# Reading an Interface One Edit at a Time: A Nanobody against a Gliding Motility Domain

The target is the gliding motility-associated C-terminal domain-containing protein from Owenweeksia hongkongensis; the chain used here may be one domain of it. The binder is a nanobody, a single antibody domain that holds its target mainly through three loops, CDR1 to CDR3. Both chains are numbered sequentially from their first residue, so binder numbers do not follow an antibody scheme.

Everything here is computed, not measured: a model predicts each structure, and its confidence in the interface stands in for the effect of each edit.

Target: MTRILSFLFLVTALVSCIEAKDSTVAPYGIFIPNAFSPNGDGVNDILKPVFPPSTPPLQSYNFEIYDGDLIQVFNTTDTSKAWDGKSSNGKTLPEATYYFNLNGEYVTGEKYEVSGGIALMRP

Starting design: DVQLQESGGGLVQAGGSLRLSCAASGSIDNFELIGWWRQAPGKEREFVARIEGGGTKSLADSVKGRFTISIDSAENTLALQMNRLKPEDTAVYYCFAIDSRMYWGQGTQVTVSS

Modelled complex:
């Protein structure tokens, strides 16, 4: 009985995982805003990834920001730190499209990686 | 999983031309950014040319007026036309793209002899 239950559970999980192979966290749905306006008005002044409550705890976390030439302007491994539109050295970055990479591993051993564009706006 | 594959590299004399191509397994029109970077021996990888989502093209100052970047949507390829090549253009050229992930090609060698 135990072997049969384990086999059924494994087959179901494999089918789901196969469909979402490279979207390593498709069932979990990490969200990264695609725009923000760090102007100090208390609205959209910072940007960080949002992990849904259903995600497993993180084993590792790496959040990187690049300019259009792929020069890294910001990075953090601290899940509590957000990007405020400054470089790691505190330099105010200009209005432009920037590009993020978020990668890491859940405590389950599953890996996550997602990239995209971020519009930094300075209205 | 998107795969990028470069072709068209080789050996050329200074003043010559080469055309690099990058074939993508995903739709090339959906990238947030796609472009070319290069790495010469002992140097860091550097920007050459890119096309952003929305179609805006940018080129490094060192190649403006000599290189042209384009997308062929029908062939699903990114191209780099390189004219008036100089020995300083010698490098491995990489195709790079961003959609939901960042992708690098394996690179193609360009060697410009004096």
């Amino acid at each position: 009985m135990t072997r049969i239950l384990s086999f059924l559970f494994l087959v179901t999980a494999l089918v789901s995982c196969i469909e979402a192979k490279d979207s390593t966290v498709a069932p979990y749905g990490i969200f990264i805003p695609n725009a923000f306006s760090p102007n100090g008005d208390g609205v959209n002044d910072i940007l960080k990834p949002v992990f849904p409550p259903s995600t497993p705890p993180l084993q590792s976390y790496n959040f990187e920001i690049y300019d259009g030439d792929l020069i890294q302007v910001f990075n953090t491994t601290d899940t509590s730190k957000a990007w405020d539109g400054k470089s790691s050295n505190g330099k105010t970055l200009p209005e432009a499209t920037y590009y993020f990479n978020l990668n890491g591993e859940y405590v389950t051993g599953e890996k996550y990686e997602v990239s995209g564009g971020i519009a930094l706006m300075r209205p | 999983d998107v795969q990028l594959q470069e072709s068209g590299g080789g050996l050329v004399q200074a003043g010559g031309s080469l055309r690099l191509s990058c074939a993508a397994s995903g739709s090339i029109d959906n990238f947030e950014l796609i472009g070319w970077w290069r790495q010469a021996p002992g140097k860091e990888r550097e920007f050459v040319a890119r096309i952003e989502g929305g179609g805006t093209k940018s080129l490094a100052d060192s190649v403006k007026g000599r290189f042209t970047i384009s997308i062929d949507s029908a062939e699903n390829t990114l191209a780099l036309q390189m004219n008036r090549l100089k020995p300083e253009d010698t490098a491995v050229y990489y195709c790079f793209a961003i959609d939901s992930r960042m992708y690098w090609g394996q690179g193609t060698q360009v060697t410009v002899s004096s």

In the starting pose, the binder sits on a face of the target built mostly from strands. Three regions matter. At the first, the binder's Arg50 in CDR2 forms a salt bridge with the target's Asp69 and hydrogen-bonds to the backbone of Gly68, while the framework residues Trp37 and Phe47 lie against Asp69. Next to it is a greasy patch, where the binder's Phe96 and Trp104 cover the target's Leu70. The third region centers on the target's Tyr99, which meets Leu33 from CDR1 and Ile98 from CDR3. Further along CDR3, Ser100 pairs backbone to backbone with the target's Ser115, and Met102 reaches Tyr66 and Asn101.

Each variant below is built on the template, meaning the best design so far, and is compared with it.

## 1. Phe96 to Leu

Phe96 sits in CDR3, with its aromatic ring against the target's Leu70. The edit keeps the side chain greasy but makes it smaller and removes the ring.

By the model, this variant is far less likely to bind, and the template stays as it was. Leu96 has no reliably predicted placement, so there are no new contacts to read. A plausible inference is that leucine offers too little surface to cover Leu70.

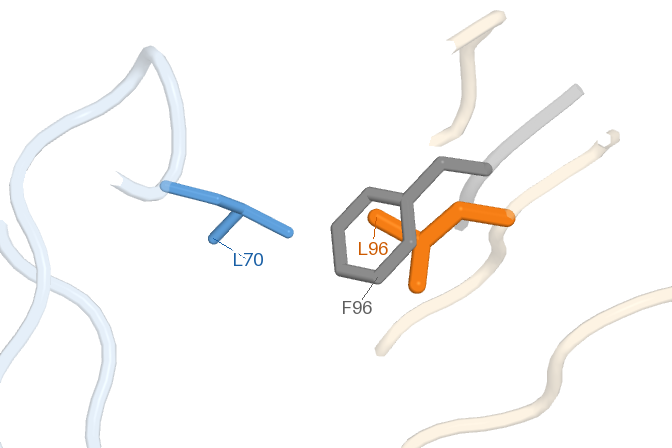
Phe96 to Leu beside the target's Leu70, with the old side chain in gray, the new one in orange and the target's residue in blue. Throughout, dashed lines are the polar contacts of just the one model drawn; the text follows the consensus of the predictions, so the two can differ.

## 2. Ser100 to Arg

Ser100, also in CDR3, touches the target through its backbone, which hydrogen-bonds with the backbone of Ser115. The edit replaces a small polar side chain with a long, positively charged one.

The variant is more likely to bind, by the model, and Arg100 becomes part of the template. The backbone pairing with Ser115 is still there, and no new contact is recorded for the arginine side chain. The contacts therefore do not explain the gain.

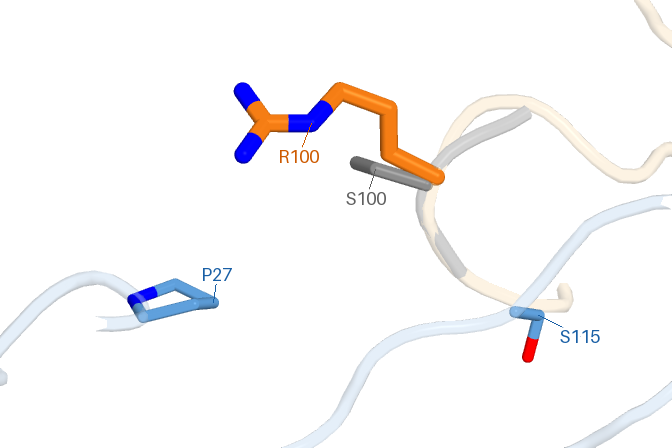
Ser100 to Arg near the target's Pro27 and Ser115, with the old binder laid onto the new pose.

## 3. Glu32 to Ala

Glu32 belongs to CDR1 and rests against the target's Gly116. Alanine removes its negative charge and most of its side chain.

The model finds this variant about as likely to bind as the template, which keeps Glu32. Ala32 makes only marginal contact with the target's Tyr99 and Gly117. In this context, the glutamate's contact with Gly116 seems to contribute little, an inference that fits the near-even result.

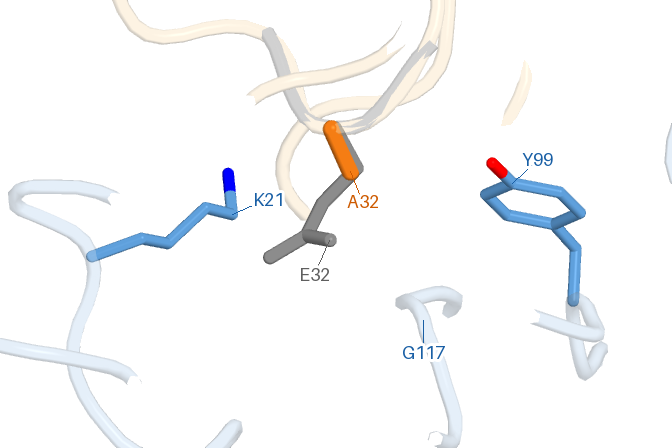
Glu32 to Ala near the target's Lys21, Tyr99 and Gly117, with the old binder laid onto the new pose.

## 4. Asp99 to Tyr and Met102 to Phe

Two CDR3 edits arrive together. The binder's Asp99 has no steady contact with the target, while Met102 lies against the target's Tyr66 and Asn101. Both new side chains are aromatic.

Together they make a variant that is more likely to bind, by the model, and both join the template. Phe102 now reaches the target's Phe100 and Ser115 as well as Tyr66 and Asn101. The binder's new Tyr99 still has no steady contact, and Glu32 now rests against the target's own Tyr99. The wider reach of Phe102 may help, since an aromatic ring suits a neighborhood containing Tyr66 and Phe100, but the pair is never separated, so neither edit can claim the gain.

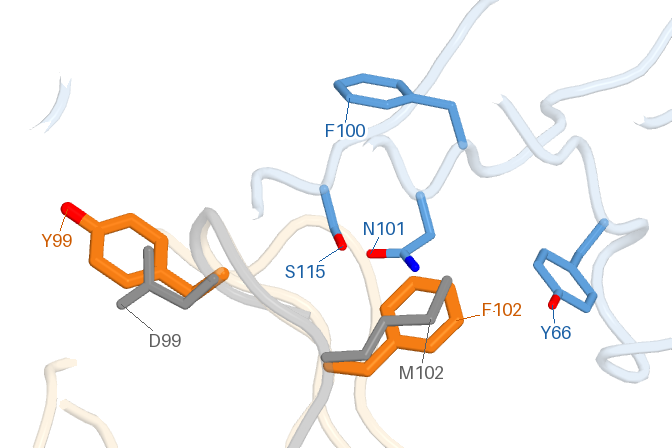
Met102 to Phe and Asp99 to Tyr beside the target's Tyr66, Phe100, Asn101 and Ser115.

## 5. Ile98 to Pro

Ile98 is the CDR3 residue that lies against the target's Tyr99. Proline is also nonpolar, but its ring is tied back into the backbone, which makes the chain stiffer.

This variant is far less likely to bind, by the model, and the template keeps Ile98. Pro98 still meets Tyr99. Around it, Glu32 leaves Tyr99 and hydrogen-bonds to the backbone of Gly117, while Arg101 moves against Glu113. Since the direct contact survives, the likelier problem is proline's rigidity within the loop, though that is an inference.

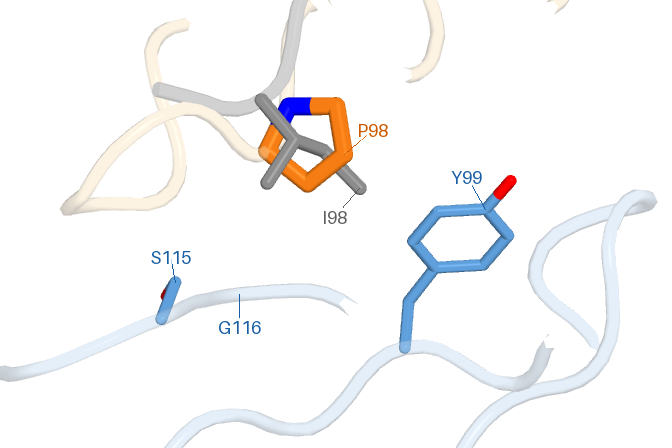
Ile98 to Pro near the target's Tyr99, Ser115 and Gly116.

## 6. Glu52 to Tyr

Glu52 lies in CDR2 and only grazes the target's Thr97 and Tyr99. Tyrosine swaps its negative charge for a large aromatic ring, which might be expected to make more of Tyr99.

Even so, the model rates the variant far less likely to bind, and Glu52 stays in the template. Tyr52 does settle against the target's Tyr99, but Glu32 loses its own place there, and Arg101 moves onto Glu113. The bulky ring may be crowding its neighbors; whatever the cause, an added contact does not guarantee a better interface.

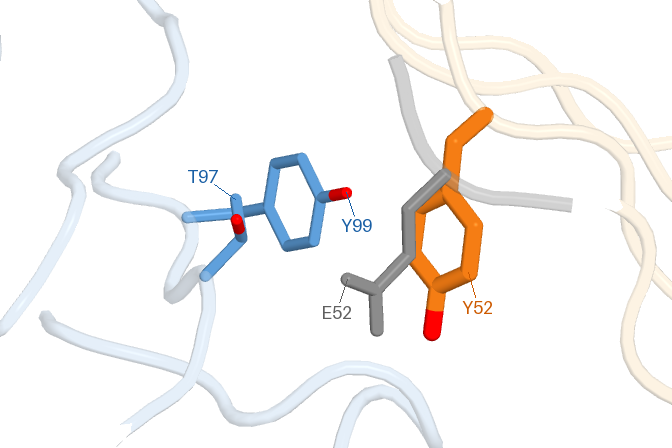
Glu52 to Tyr near the target's Thr97 and Tyr99.

## 7. Arg50 to Gln and Glu52 to Thr

Both edits fall in CDR2. Arg50 bridges to the target's Asp69, hydrogen-bonds to the backbone of Gly68 and packs against that glycine; Glu52 has only its light touch on Thr97 and Tyr99. Glutamine and threonine are polar but uncharged.

The pair is far less likely to bind, by the model, and the template is unchanged. Neither new residue has a dependable predicted position. Glutamine cannot replace arginine's charge opposite Asp69, which is a reasonable suspect, but the two edits are not separated here.

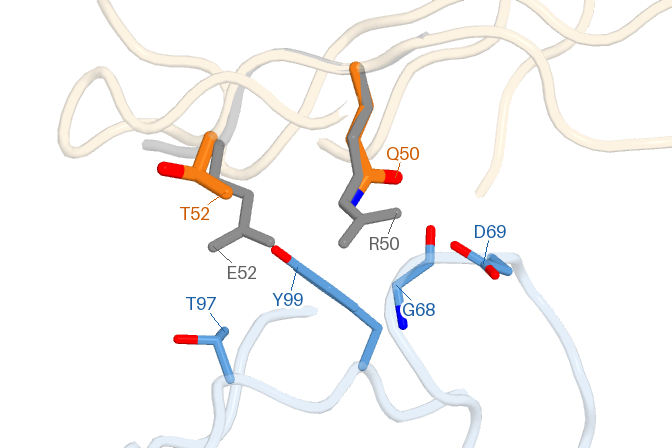
Arg50 to Gln and Glu52 to Thr near the target's Gly68, Asp69, Thr97 and Tyr99, with the variant laid onto the earlier design's pose.

## 8. Arg100 to Met

This variant returns to position 100, where the template's Arg100 pairs with Ser115 through its backbone. Methionine is also long, but uncharged and greasy.

By the model, it is about as likely to bind as the template, so Arg100 stays. The backbone pairing is kept, although the binder's overall pose shifts. An inference follows: the positive charge at this position is not essential.

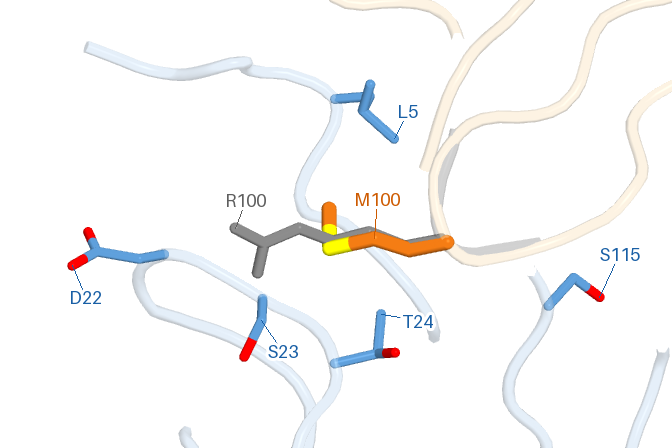
Arg100 to Met near target residues including Asp22 and Ser115, with the old binder laid onto the new pose.

## 9. Arg50 to Lys

Here Arg50 changes alone. Lysine keeps the positive charge but has a smaller charged group, making this a test of whether charge is enough beside Asp69 and Gly68.

The model calls this variant less likely to bind, and Arg50 remains in the template. Lys50 keeps the hydrogen bond to the backbone of Gly68, but the salt bridge with Asp69 and the packing on Gly68 are gone. Glu32 also leaves Tyr99, and Arg101 moves against Glu113. Positive charge alone appears insufficient; arginine's larger charged group seems to suit this corner better.

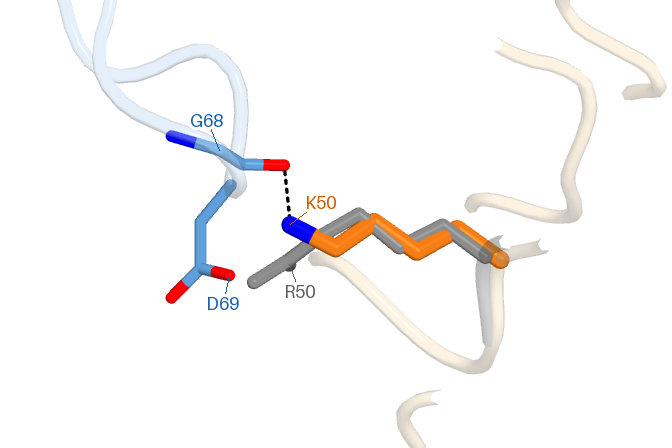
Arg50 to Lys beside the target's Gly68 and Asp69.

## 10. Ile98 to Ser

The edit puts a small polar side chain where Ile98 lies against the target's Tyr99.

The result is a variant less likely to bind, by the model, so Ile98 stays. Ser98 hydrogen-bonds to Ser115, and the backbones of Arg100 and Arg101 also hydrogen-bond to that residue. Arg101 gains contact with Glu113, while Phe102 loses Phe100. The recorded contact between position 98 and Tyr99 has gone, and losing that greasy surface may outweigh the added hydrogen bonds.

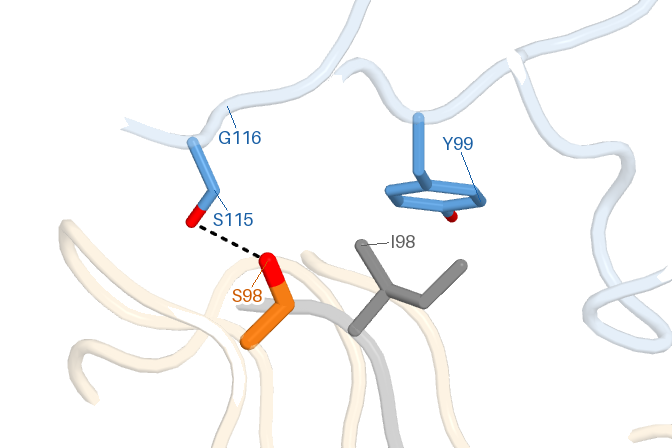
Ile98 to Ser near the target's Tyr99, Ser115 and Gly116.

## 11. Leu33 to Ile

Leu33, in CDR1, is another residue resting against the target's Tyr99. Isoleucine has the same atoms in a different arrangement, branching closer to the backbone.

Small as the change looks, the variant is far less likely to bind, by the model, and Leu33 is kept. Ile33 still lies against Tyr99, and Arg101 gains contact with Glu113. The contact list does not account for so large a drop; a poor fit of the branched shape is one possible reading.

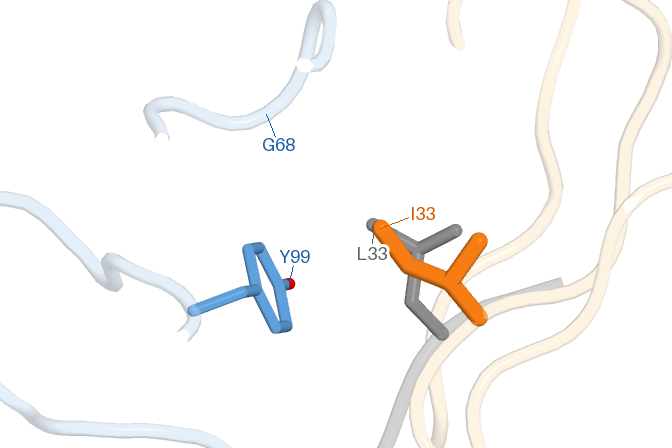
Leu33 to Ile near the target's Gly68 and Tyr99.

## 12. Phe96 to Leu and Arg101 to Asn

Leucine is tried again at position 96, in place of the ring over Leu70, now alongside a second CDR3 edit. Arg101 only skims the target's Glu113 and Ser115, and asparagine is shorter and uncharged.

This variant is far less likely to bind, by the model, and the template stands. Neither Leu96 nor Asn101 is placed with confidence. Phe96 to Leu alone had a similarly large cost in the earlier template, so it may account for much of this one, but the share due to Asn101 cannot be told.

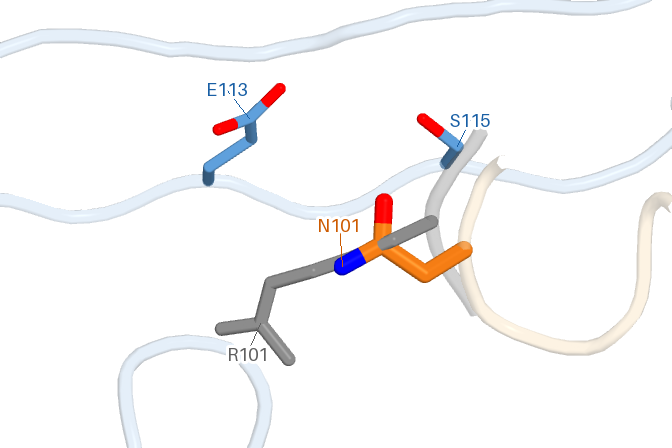
Arg101 to Asn near the target's Glu113 and Ser115.

## 13. Leu33 to Val

Valine is smaller than leucine and, like isoleucine, branches next to the backbone. Leu33 again starts out against the target's Tyr99.

Once more the model finds the variant far less likely to bind, leaving Leu33 in place. Val33 still touches Tyr99, but the pose shifts, Glu32 loses its contact with Tyr99, and Arg101 moves onto Glu113. As with isoleucine, the branched shape may be what fits poorly.

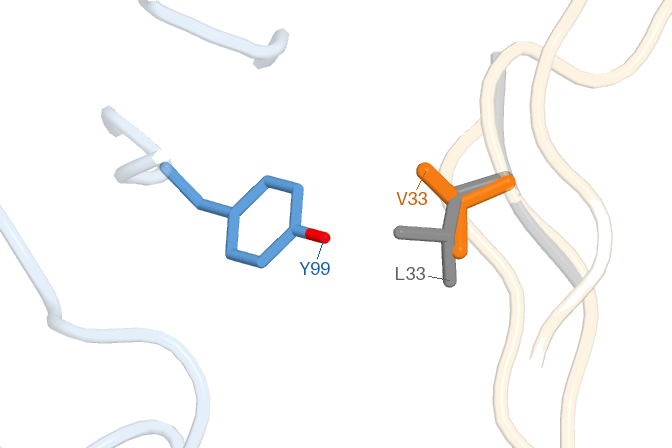
Leu33 to Val beside the target's Tyr99, with the old binder laid onto the new pose.

## 14. Leu33 to Met and Glu52 to Phe

Methionine is unbranched, flexible and greasy. It replaces Leu33 against Tyr99, while phenylalanine replaces Glu52, which just brushes Thr97 and Tyr99.

The combination is far less likely to bind, by the model, and neither edit is carried forward. Neither new side chain has a trustworthy position. The large aromatic residue at 52 recalls the costly tyrosine there, but nothing here separates its effect from that of Met33.

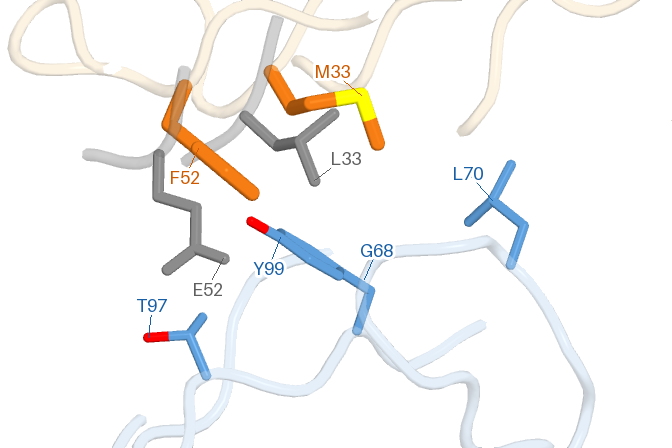
Leu33 to Met and Glu52 to Phe near the target's Gly68, Leu70, Thr97 and Tyr99.

## 15. Glu52 to Gly and Ile98 to Val

Glycine removes the whole side chain of Glu52, with its slight contact to Thr97 and Tyr99. Valine trims Ile98, which lies against Tyr99, while keeping it greasy and branched.

Far less likely to bind is the model's verdict, and the template does not change. Both residues lack a confident placement. The contacts cannot say whether the lost glutamate, the trimmed isoleucine or the two together are responsible.

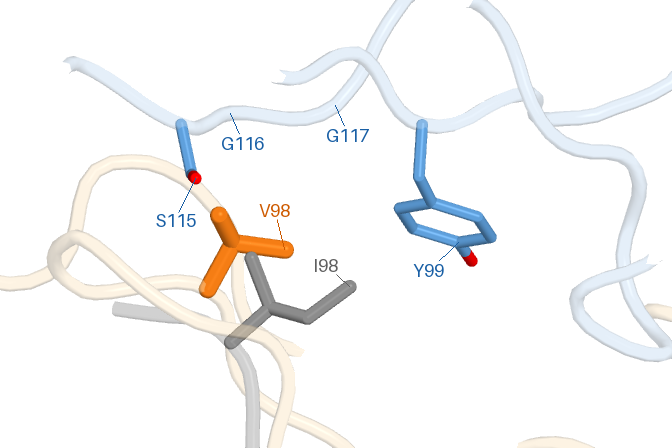
Ile98 to Val near the target's Tyr99, Ser115, Gly116 and Gly117.

## 16. Leu33 to Phe and Phe96 to Leu

One edit adds a ring and the other removes one: Leu33 against Tyr99 becomes phenylalanine, and Phe96 over Leu70 becomes leucine.

The variant is far less likely to bind, by the model, so both original residues stay. The predicted pose is a different one. In it, Phe33 meets Thr97, Tyr99 and Gly117, and Leu96 still reaches Leu70. These contacts look respectable, so they do not explain the drop, nor can it be divided between the edits.

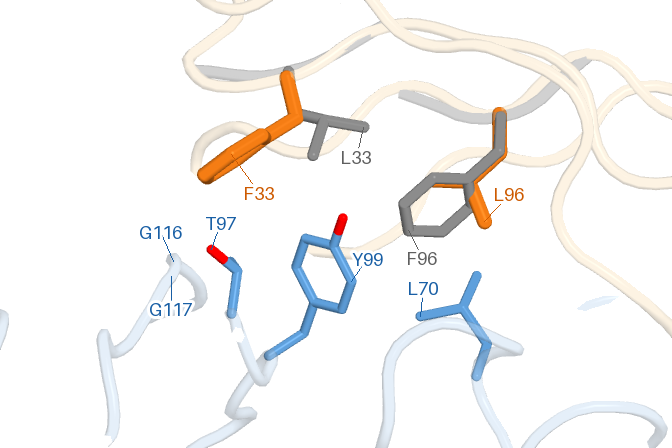
Leu33 to Phe and Phe96 to Leu near target residues including Leu70, Thr97 and Tyr99, with the old binder laid onto the new pose.

## 17. Arg100 to Lys

Position 100 returns, with Arg100 still paired to Ser115 through its backbone. Lysine is another long, positively charged side chain.

Arginine or lysine, the model sees little difference: the variant is about as likely to bind, and Arg100 is retained. The backbone pairing is unchanged. That contact does not depend on the side chain's identity, which fits the similar result.

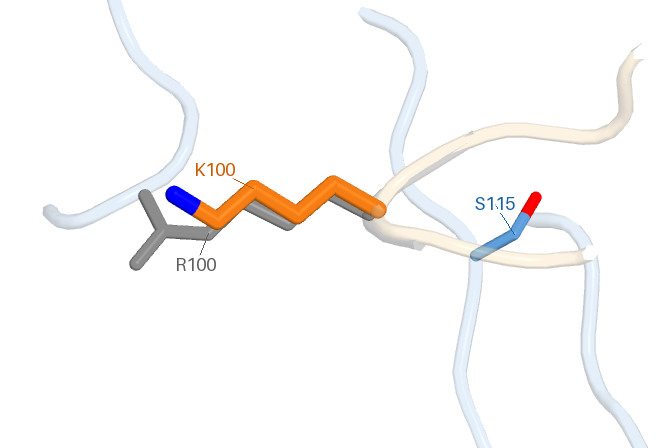
Arg100 to Lys beside the target's Ser115.

## 18. Arg101 to Gly

Arg101 changes alone this time. It has only slight contact with the target's Glu113 and Ser115, and glycine removes its side chain entirely.

Despite that modest starting contact, the variant is far less likely to bind, by the model, and Arg101 stays. Gly101 just grazes Ser115, its touch on Glu113 is gone, and Glu32 no longer rests against Tyr99. Losing a positive charge near the negative Glu113 may contribute.

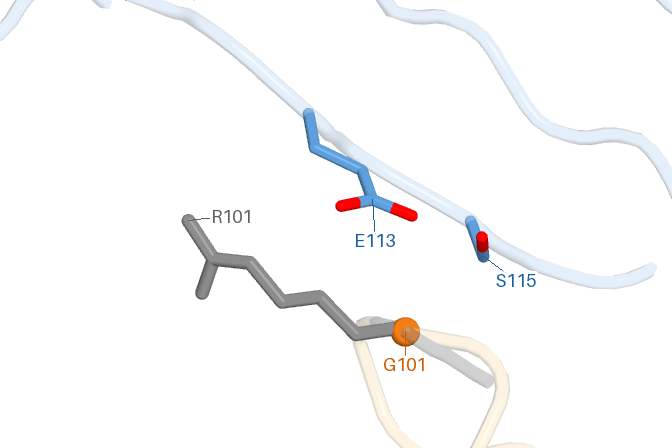
Arg101 to Gly near the target's Glu113 and Ser115.

## The design that comes out on top

The best design overall is the template formed by the Asp99 to Tyr and Met102 to Phe variant, which also carries Ser100 to Arg. With these three CDR3 edits, it is far more likely to bind than the starting design, by the model.

Final design: DVQLQESGGGLVQAGGSLRLSCAASGSIDNFELIGWWRQAPGKEREFVARIEGGGTKSLADSVKGRFTISIDSAENTLALQMNRLKPEDTAVYYCFAIYRRFYWGQGTQVTVSS

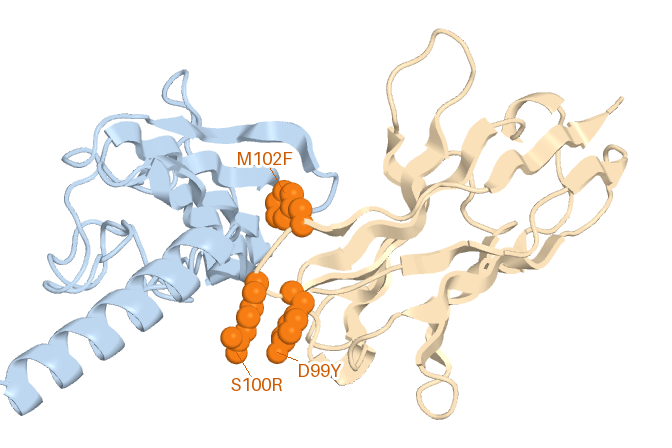
The whole final complex, with the target in pale blue, the binder in pale orange and the side chains that differ from the start as orange spheres.

## What this target wants from a binder

The predictions favor a greasy center with a charged anchor at its edge. Over the target's Leu70, they favor phenylalanine at position 96: leucine alone is costly, and it also appears in two failed pairs. Against the target's Tyr99, they favor leucine at 33 and isoleucine at 98. At 33, isoleucine and valine each fail alone despite keeping the contact; methionine and phenylalanine fail only in pairs, so their own effects stay open. At 98, serine and proline both do worse, while valine is untested by itself.

Beside Asp69 and Gly68, arginine at 50 is favored over lysine, so both positive charge and the shape of the group that carries it seem to matter. Glutamine appears only in a pair.

Position 100 is more forgiving. Arginine, lysine and methionine come out about equal, consistent with a contact made through the backbone. Position 102 seems to suit a phenylalanine among Tyr66, Phe100, Asn101 and Ser115, though its benefit is shared with tyrosine at 99.

Light contact does not mean a residue is free to change. Glycine at 101 is costly, as is tyrosine at 52, so the predictions favor keeping Arg101 and Glu52. Glu32 tolerates alanine, but only in a test made before the last two accepted edits. Trp37, Phe47 and Trp104 also line the interface, but they are never varied, so their importance is only suggested by their contacts.

Above all, avoid judging a variant by counting its contacts. Several weaker variants gain a contact between Arg101 and Glu113, and some keep the very contact their edit seemed to threaten. The predictions favor side chains that fit the whole arrangement over those that merely add another touch.